Nanobody design against an archaeal glyceraldehyde 3-phosphate phosphatase

The target, glyceraldehyde 3-phosphate phosphatase from Archaea: MFNMNGLDGVKGVLFDCYKTLIDIKTDESSTKTYEPISRWLMYHGVKIAPDELMREYKWRCKEELDRRWERHSELKVEEIFSQICHQHASWPINDLTIGIEAARIFRSASLRRLQAFPQSLRMLQALNGYPLGIVSNGQRVFSELELKHLGLHDYFKFVIFSSDFGYKKPDGRIFLAGAQYLGLRPEEILYIGDSYENDINPSRGLGMKAMHINDAWKCFSSG

The starting nanobody, numbered sequentially rather than by an antibody scheme: EVQLVESGGGLVQAGGSLGLSCSASGLTVSINYMGWYRQAPGKQREFVARILDKGNTYYADTVKGRFTISRDNAKNTVYLQMNSLKPEDTAVYYCSSFDRDDNLYWGQGTLVTVSS

This is the structural model for those sequences.
């Protein structure tokens, strides 16, 4: 099963999430995606048409990322919806609570495909002797629920999302947080991901071993 | 090329008023989202006011009731009327635009200083 010479000294494994473990397709650019959210918001006193909601969302996301003092900024989607709800409410509301639910409805409405890669499930089973963690440019408000839904969550000692920090890969700090959660030095860690820019190059730059998911499937999934 | 040019900044006493203008070129004010933001020294830029393509206006809680955003489509210009000014309103004020292609533009800013 395992035949990689490059794993000498590896004591733990970190994974990218989307396009490595989860096969996902979304559509956030269709007004149709915003229709269920807009209708749901009506029952909470928030009046905003689907086309306006889409444009408000895109605008606030771009502005939020632009104003941050981070080279690789990340936002919380639920906070964006909370701001929209606050500004468009006709009566007093709990805009923080509604923002969380709006973020989840938004993700649900945008979703076109969500499944685990079968090769990645086999890989995780083969690597079950190592402590495993996730380092993802994802949104805890819905991404952790997707891992649970797909039966992936229980393989991992921890899950780190960029939304937890306000910055994202390739920022070295998020990789070092993963190392800290494993309790390992970078040289003892194998990082597996699908992006050279966001995963492979920055993890190697910190002294981790790194493998593209296509190579990891060949090495660990046997199928 | 899109350009946003703010004017009207200056020194004003607390309780006073000041009007800001943002002259736009390379885009049409009436069909884009337009806004005002401000940045005090050592702080992040914060939202002040916006006016949508349909004319709806929105304000930060800290300025609501004191500031008014408006536009003049014939002059392709956006305004911010600031009344009952407080020392906490001291900042560089920026005009912004979000166009139909999802591009975010900023002016160079105009300084407003409110003395106590």
């Amino acid at each position: 099963m395992f035949n990689m010479n490059g794993l000498d000294g590896v004591k733990g494994v970190l994974f990218d999430c989307y396009k490595t473990l989860i096969d996902i397709k979304t559509d956030e650019s269709s007004t149709k995606t915003y229709e269920p959210i807009s209708r749901w918001l009506m029952y909470h006193g928030v009046k905003i048409a689907p086309d306006e909601l889409m444009r408000e969302y895109k605008w606030r996301c771009k502005e939020e990322l632009d104003r941050r003092w981070e080279r690789h900024s990340e936002l919380k989607v639920e906070e964006i919806f909370s701001q929209i709800c606050h500004q468009h409410a006709s009566w007093p509301i709990n805009d923080l609570t509604i923002g969380i639910e709006a973020a989840r409805i938004f993700r649900s409405a945008s979703l076109r495909r969500l499944q685990a890669f079968p090769q990645s499930l086999r890989m995780l089973q083969a690597l079950n002797g190592y402590p495993l963690g996730i380092v993802s440019n994802g949104q805890r408000v819905f991404s952790e629920l997707e891992l649970k839904h797909l039966g992936l969550h229980d393989y991992f000692k921890f899950v780190i999302f960029s939304s937890d920090f306000g910055y994202k890969k390739p920022d070295g700090r998020i990789f070092l947080a993963g190392a800290q959660y494993l309790g390992l030095r970078p040289e003892e860690i194998l990082y597996i991901g699908d992006s050279y820019e966001n995963d492979i190059n920055p993890s190697r730059g910190l002294g981790m071993k790194a493998m593209h998911i296509n190579d990891a499937w060949k090495c660990f999934s046997s199928g | 090329e899109v350009q946003l040019v703010e004017s009207g900044g200056g020194l004003v006493q607390a309780g006073g008023s000041l009007g800001l203008s943002c002259s736009a070129s390379g885009l049409t004010v009436s069909i884009n989202y337009m806004g005002w933001y401000r940045q005090a020294p050592g702080k992040q830029r914060e939202f002040v006011a916006r006016i949508l393509d349909k004319g709806n206006t929105y304000y930060a809680d800290t300025v609501k009731g004191r500031f008014t955003i408006s536009r003049d489509n014939a002059k392709n210009t956006v305004y911010l009327q600031m009344n009952s000014l407080k020392p906490e309103d001291t900042a560089v004020y920026y005009c912004s635009s979000f166009d139909r292609d999802d591009n975010l533009y900023w002016g160079q800013g105009t300084l407003v200083t409110v003395s106590s």

All structures and outcomes here were computed, and none was tested by experiment.

Design 1. The mutation was D to E at position 53 in the binder's CDR2, where D53 only grazed the target's R55. Carrying it, the binder formed a predicted interaction that roughly matched that of the starting design. The longer acid reached R55 in a salt bridge, apparently with little net benefit, and the start remained the running best.

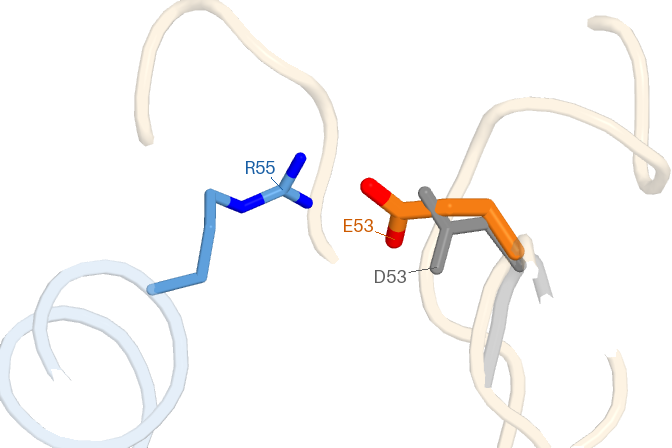
D to E at position 53 beside the target's R55, with the old side chain gray, the new one orange and target residues blue. Only one of the repeated predictions is pictured each time, with dashes for its possible hydrogen bonds; the discussion ignores those that don't recur across predictions.

Design 2. In CDR1, Y to A at position 33 removed a ring that lay against the target's R55 and W59. The mutation was likely a setback and was dropped. The model could not place the binder reliably, perhaps because a methyl group could not cover the surface the ring had.

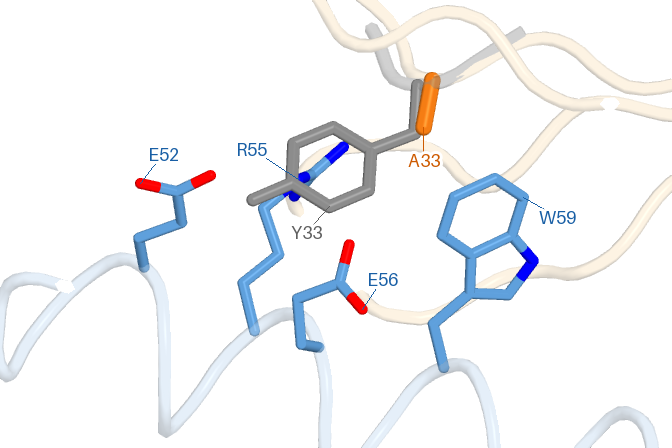
Y to A at position 33, with the target's E52, R55, E56 and W59.

Design 3. G to V at position 35 added a side chain at a CDR1 site with no consistent target contact. Owing to it, the modelled complex strengthened, making this the running best. The binder's V35 and F47 both now met the target's W59, suggesting a snugger hydrophobic seat for that ring. The binder's R50 gained a hydrogen bond to the target's Q87 and its K54 a salt bridge to D51, while its D102 lost a backbone hydrogen bond to K62.

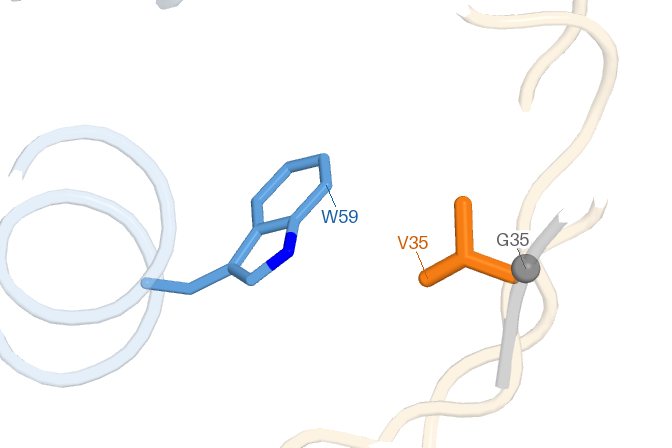
G to V at position 35, with the target's W59.

Design 4. Y to K at position 58 replaced a CDR2 ring that rested against the target's H88 and hydrogen-bonded to it. Upon this mutation, the complex was predicted to form far less readily, and Y58 stayed. No dependable binding arrangement emerged, so in this background a flexible lysine apparently could not stand in for the ring.

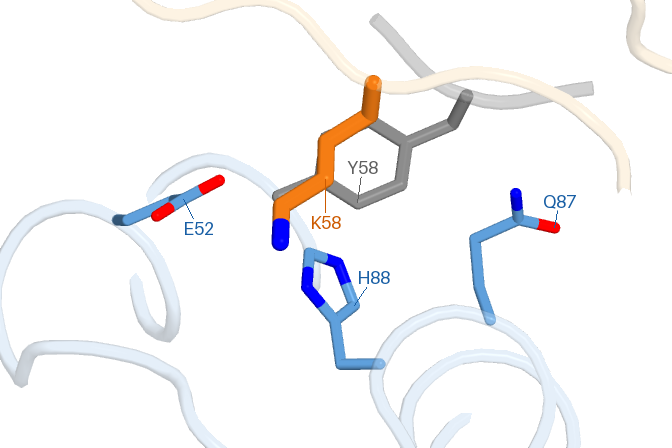
Y to K at position 58, with the target's E52, Q87 and H88.

Design 5. The mutation was F to L at position 98 in CDR3. F98 nestled among the target's K58, W59 and K62 and made a backbone hydrogen bond to R55. For this mutation, the model expected binding to fall sharply, and it was discarded. The binder's position became uncertain; leucine probably lacked the broad, flat face suited to a tryptophan and lysine stems.

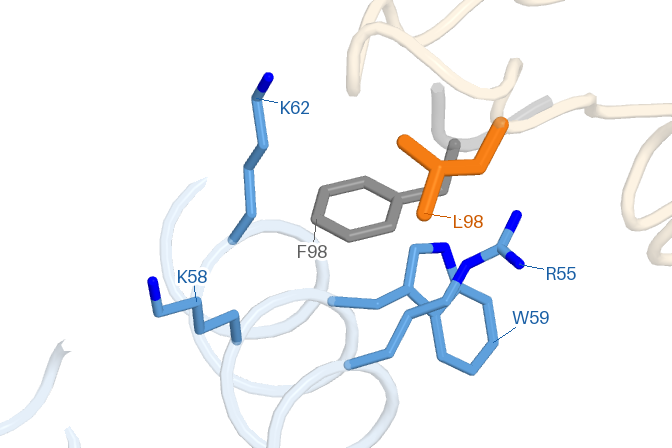
F to L at position 98, with the target's R55, K58, W59 and K62.

Design 6. F to I at position 98 replaced the same ring with a β-branched side chain. Carrying it, the binder formed a predicted interaction far weaker than that of the running best, so F98 stayed. Again no placement was trustworthy, suggesting that hydrophobicity without the ring's size and shape was insufficient.

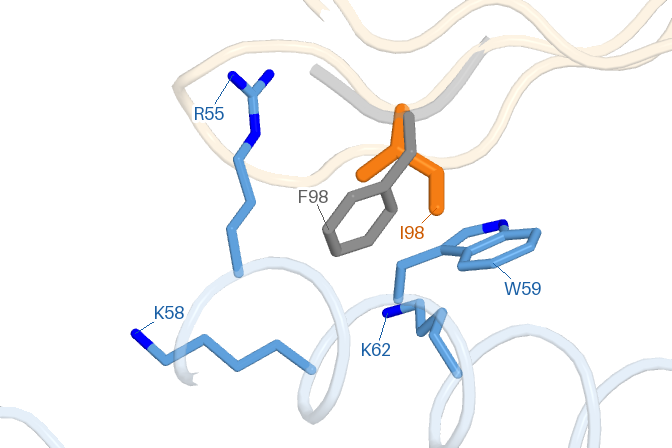
F to I at position 98, overlaid on the earlier pose, with the target's R55, K58, W59 and K62.

Design 7. R to E at position 100 reversed the charge of a CDR3 residue that touched the target's R55, positive against positive. This was likely a large setback and was not kept. The model found no convincing complex, which the charge pairing did not explain. Possibly another acid among the binder's D99, D101 and D102 disturbed the loop.

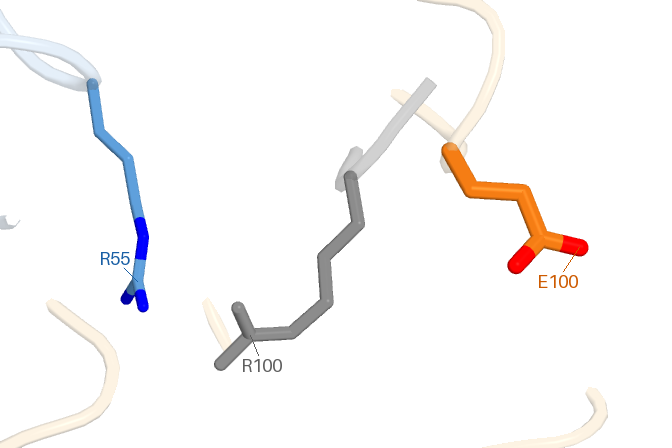
R to E at position 100, with the target's R55.

Design 8. Two CDR2 mutations came together: L to N at position 52 and D to E at position 53. L52 had only brushed the target's E52, and D53 by now had a salt bridge to R55. Owing to the pair, the modelled complex strengthened and became the running best. The binder's N52 hydrogen-bonded to the target's E52, and its E53 kept the bridge. Its Y33 and Y58 gained hydrogen bonds to the target's E56 and E52 respectively, though its R45 came near the like-charged R67. An amide plausibly suited this acidic patch better than leucine, but N52 was never tested alone, so credit belonged to the pair.

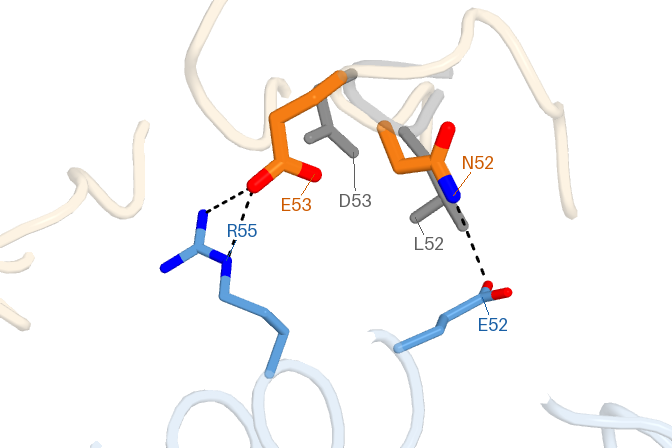
L to N at position 52 and D to E at position 53, with the target's E52 and R55.

Design 9. L to M at position 104 altered a CDR3 residue lying against the target's K62, E63 and D66. Upon this mutation, the complex was predicted to form far less readily, and L104 stayed. The binder had no reliable placement, perhaps because flexible, unbranched methionine fitted those side chains' hydrocarbon stems less well than compact leucine.

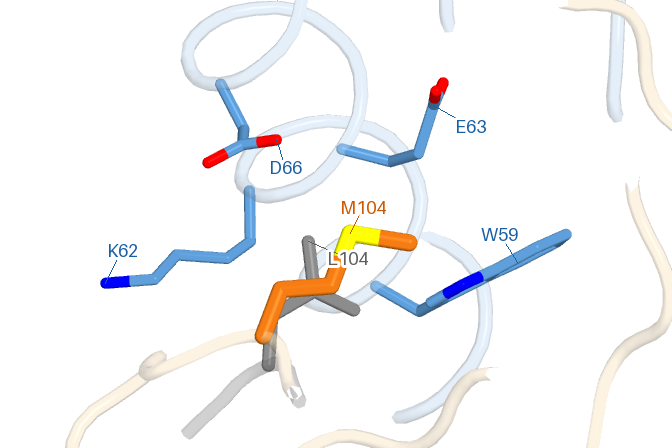
L to M at position 104, overlaid on the earlier pose, with the target's W59, K62, E63 and D66.

Design 10. T to I at position 57 changed a CDR2 residue with no lasting target contact. The model expected binding to rise, and this became the running best. I57 made no lasting contact either, so the effect was presumably indirect. The binder's R50 gained a salt bridge to the target's E52, left the like-charged R60 and lost its hydrogen bond to Q87. The binder's N56 and Y33 gained hydrogen bonds to the target's E52 and E56 backbone respectively, while its F47 lost touch with Q87.

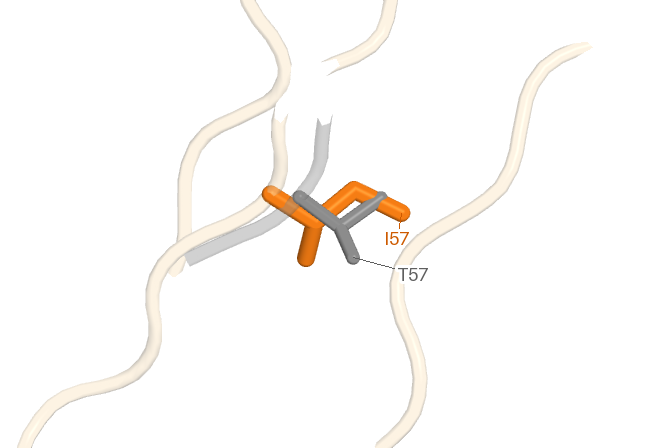
T to I at position 57, with no target residue close enough to draw.

Design 11. This combined Y to E at position 33 with F to V at position 98. Y33 had contacted the target's R55, E56 and W59, hydrogen-bonding to E56, while F98 lay against R55, K58, W59 and K62. Carrying both mutations, the binder formed a predicted interaction far weaker than that of the running best, and both were dropped. No credible arrangement was found. Stripping both rings from around W59 was the probable cause, though neither mutation could be blamed alone.

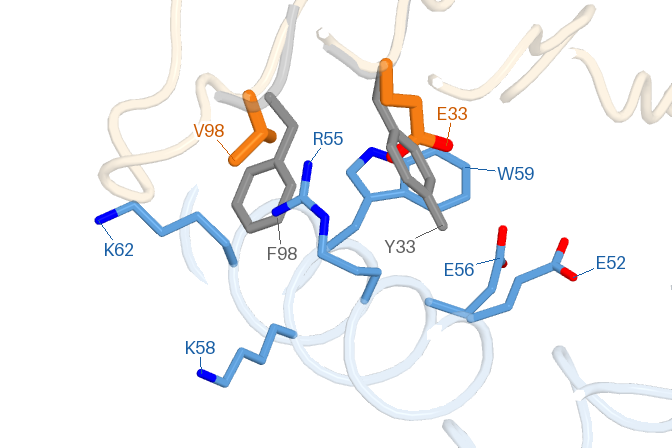
Y to E at position 33 and F to V at position 98, overlaid on the earlier pose, with target residues including R55, E56, K58 and W59.

Design 12. L to Q at position 104 put an amide where leucine met the target's K62, E63 and D66. It was likely a large setback and was discarded. The model could not settle on a complex, suggesting that this spot favored a nonpolar fit despite its charged surroundings.

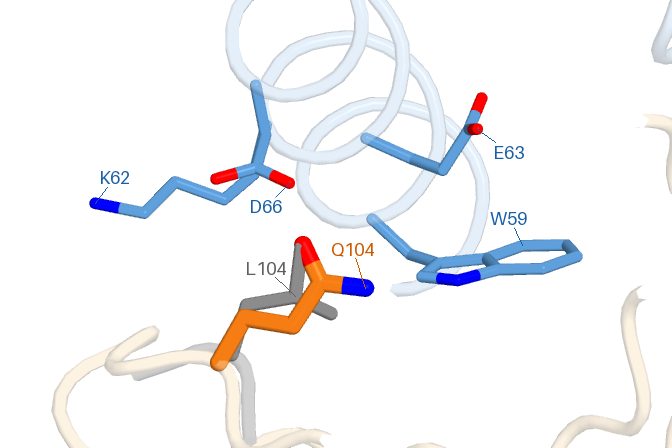
L to Q at position 104, overlaid on the earlier pose, with the target's W59, K62, E63 and D66.

Design 13. D to G at position 102 removed a CDR3 carboxylate that formed salt bridges with the target's R55 and K58. Owing to this, the modelled complex weakened greatly, and D102 stayed. The binder's placement became doubtful, probably because glycine surrendered the charge pairing and may also have loosened the loop.

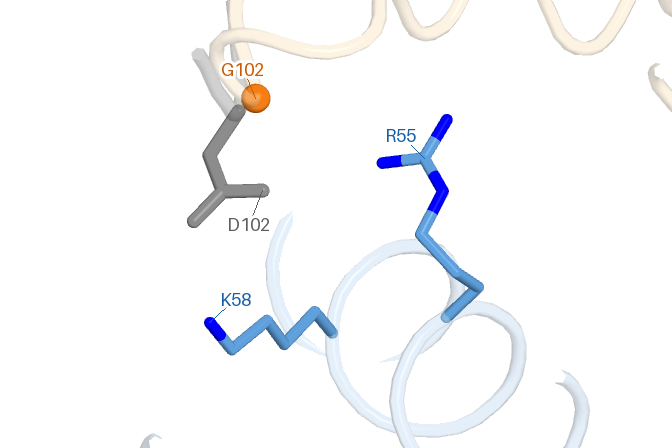
D to G at position 102, overlaid on the earlier pose, with the target's R55 and K58.

Design 14. L to H at position 104 offered the target's K62, E63 and D66 a polar ring in place of leucine. Upon this mutation, the complex was predicted to form far less readily, and the running best stood. No dependable structure emerged. Together with methionine and glutamine, this suggested a need for leucine's particular shape as well as its nonpolar character.

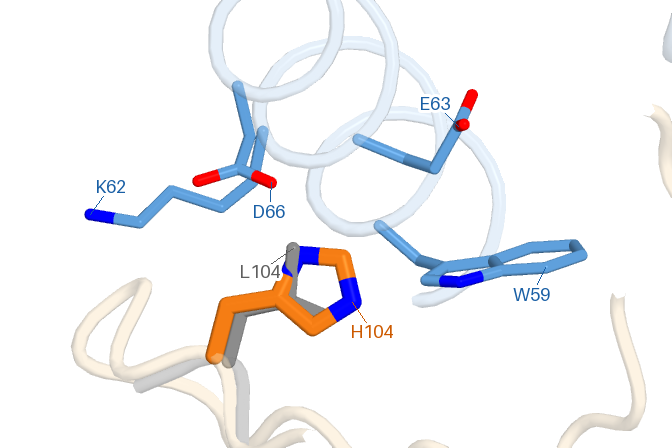
L to H at position 104, overlaid on the earlier pose, with the target's W59, K62, E63 and D66.

Design 15. Y to K at position 58 was tried again, with the tyrosine now touching the target's Q87 and H88 and hydrogen-bonding to H88. The model expected binding to rise, making this the running best. The binder's K58 lay along both residues and hydrogen-bonded to the backbone of Q87, while the backbone of its Y59 also bonded to Q87. Hydrogen bonds from the binder's Y33 to the target's E56 backbone and from its N56 to E52 were lost. The contrast with design 4 suggested that the intervening mutations at 52, 53 and 57 had secured CDR2 enough to accommodate lysine.

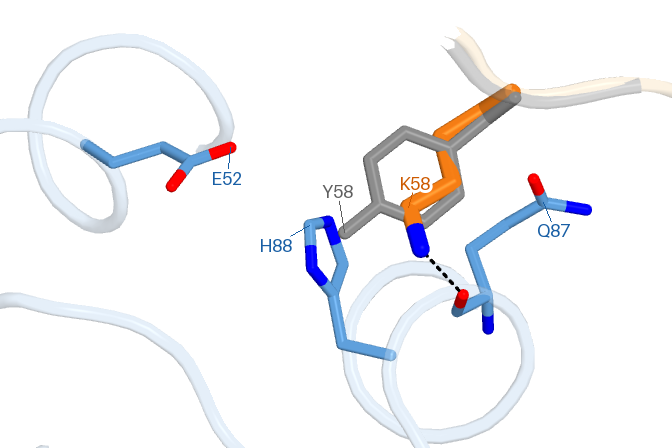
Y to K at position 58, with the target's E52, Q87 and H88.

Design 16. Y to R at position 33 came with Y to D at position 59 in CDR2. Y33 had lain against the target's R55, E56 and W59, hydrogen-bonding to E56, and Y59 had a backbone hydrogen bond to Q87. Carrying both mutations, the binder formed a predicted interaction far weaker than that of the running best, and neither was kept. The model could not position it with confidence. Losing the ring at 33 may have contributed, as in design 2, but the two effects were not separated.

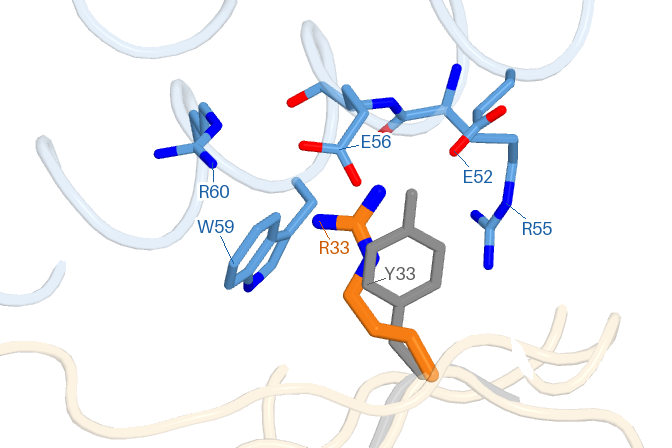
Y to R at position 33, overlaid on the earlier pose, with the target's E52, R55, E56, W59 and R60.

The best overall was design 15, carrying V35, N52, E53, I57 and K58. Its interface was modelled confidently, and its predicted binding was far better than that of the start.

Its sequence: EVQLVESGGGLVQAGGSLGLSCSASGLTVSINYMVWYRQAPGKQREFVARINEKGNIKYADTVKGRFTISRDNAKNTVYLQMNSLKPEDTAVYYCSSFDRDDNLYWGQGTLVTVSS

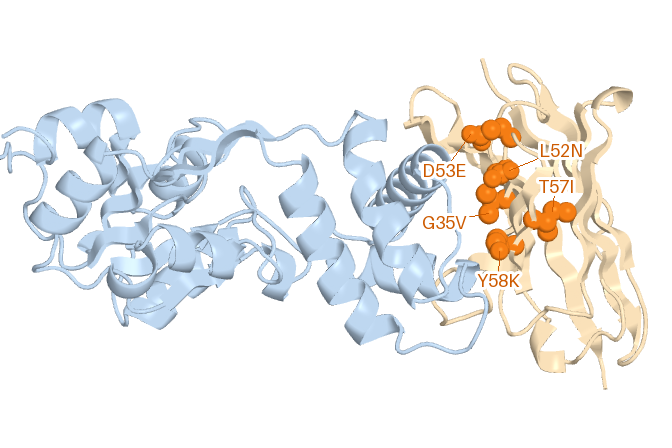
The final complex, with the target pale blue, the binder pale orange and side chains that differ from the start as orange spheres.

The predictions favored a binder that enclosed W59 on the target's helical face, using aromatic rings at 33 and 98, valine at 35 and F47 alongside. Around that core they favored complementary charges: the binder's D102 and E53 against the target's R55, with D102 also reaching K58; its R50 and K54 against the acidic E52, E56 and D51; and its framework R45 against E63 and D66. Leucine was preferred at 104, over the target's K62, E63 and D66. In CDR2, N52 paired with E53 and isoleucine at 57 were favored, and lysine at 58 suited the target's Q87 and H88 only once those were present. The predictions argued against losing either ring at 33 or 98, replacing L104 even with methionine, deleting the acid at 102, or reversing R100 merely because it sat near a like charge.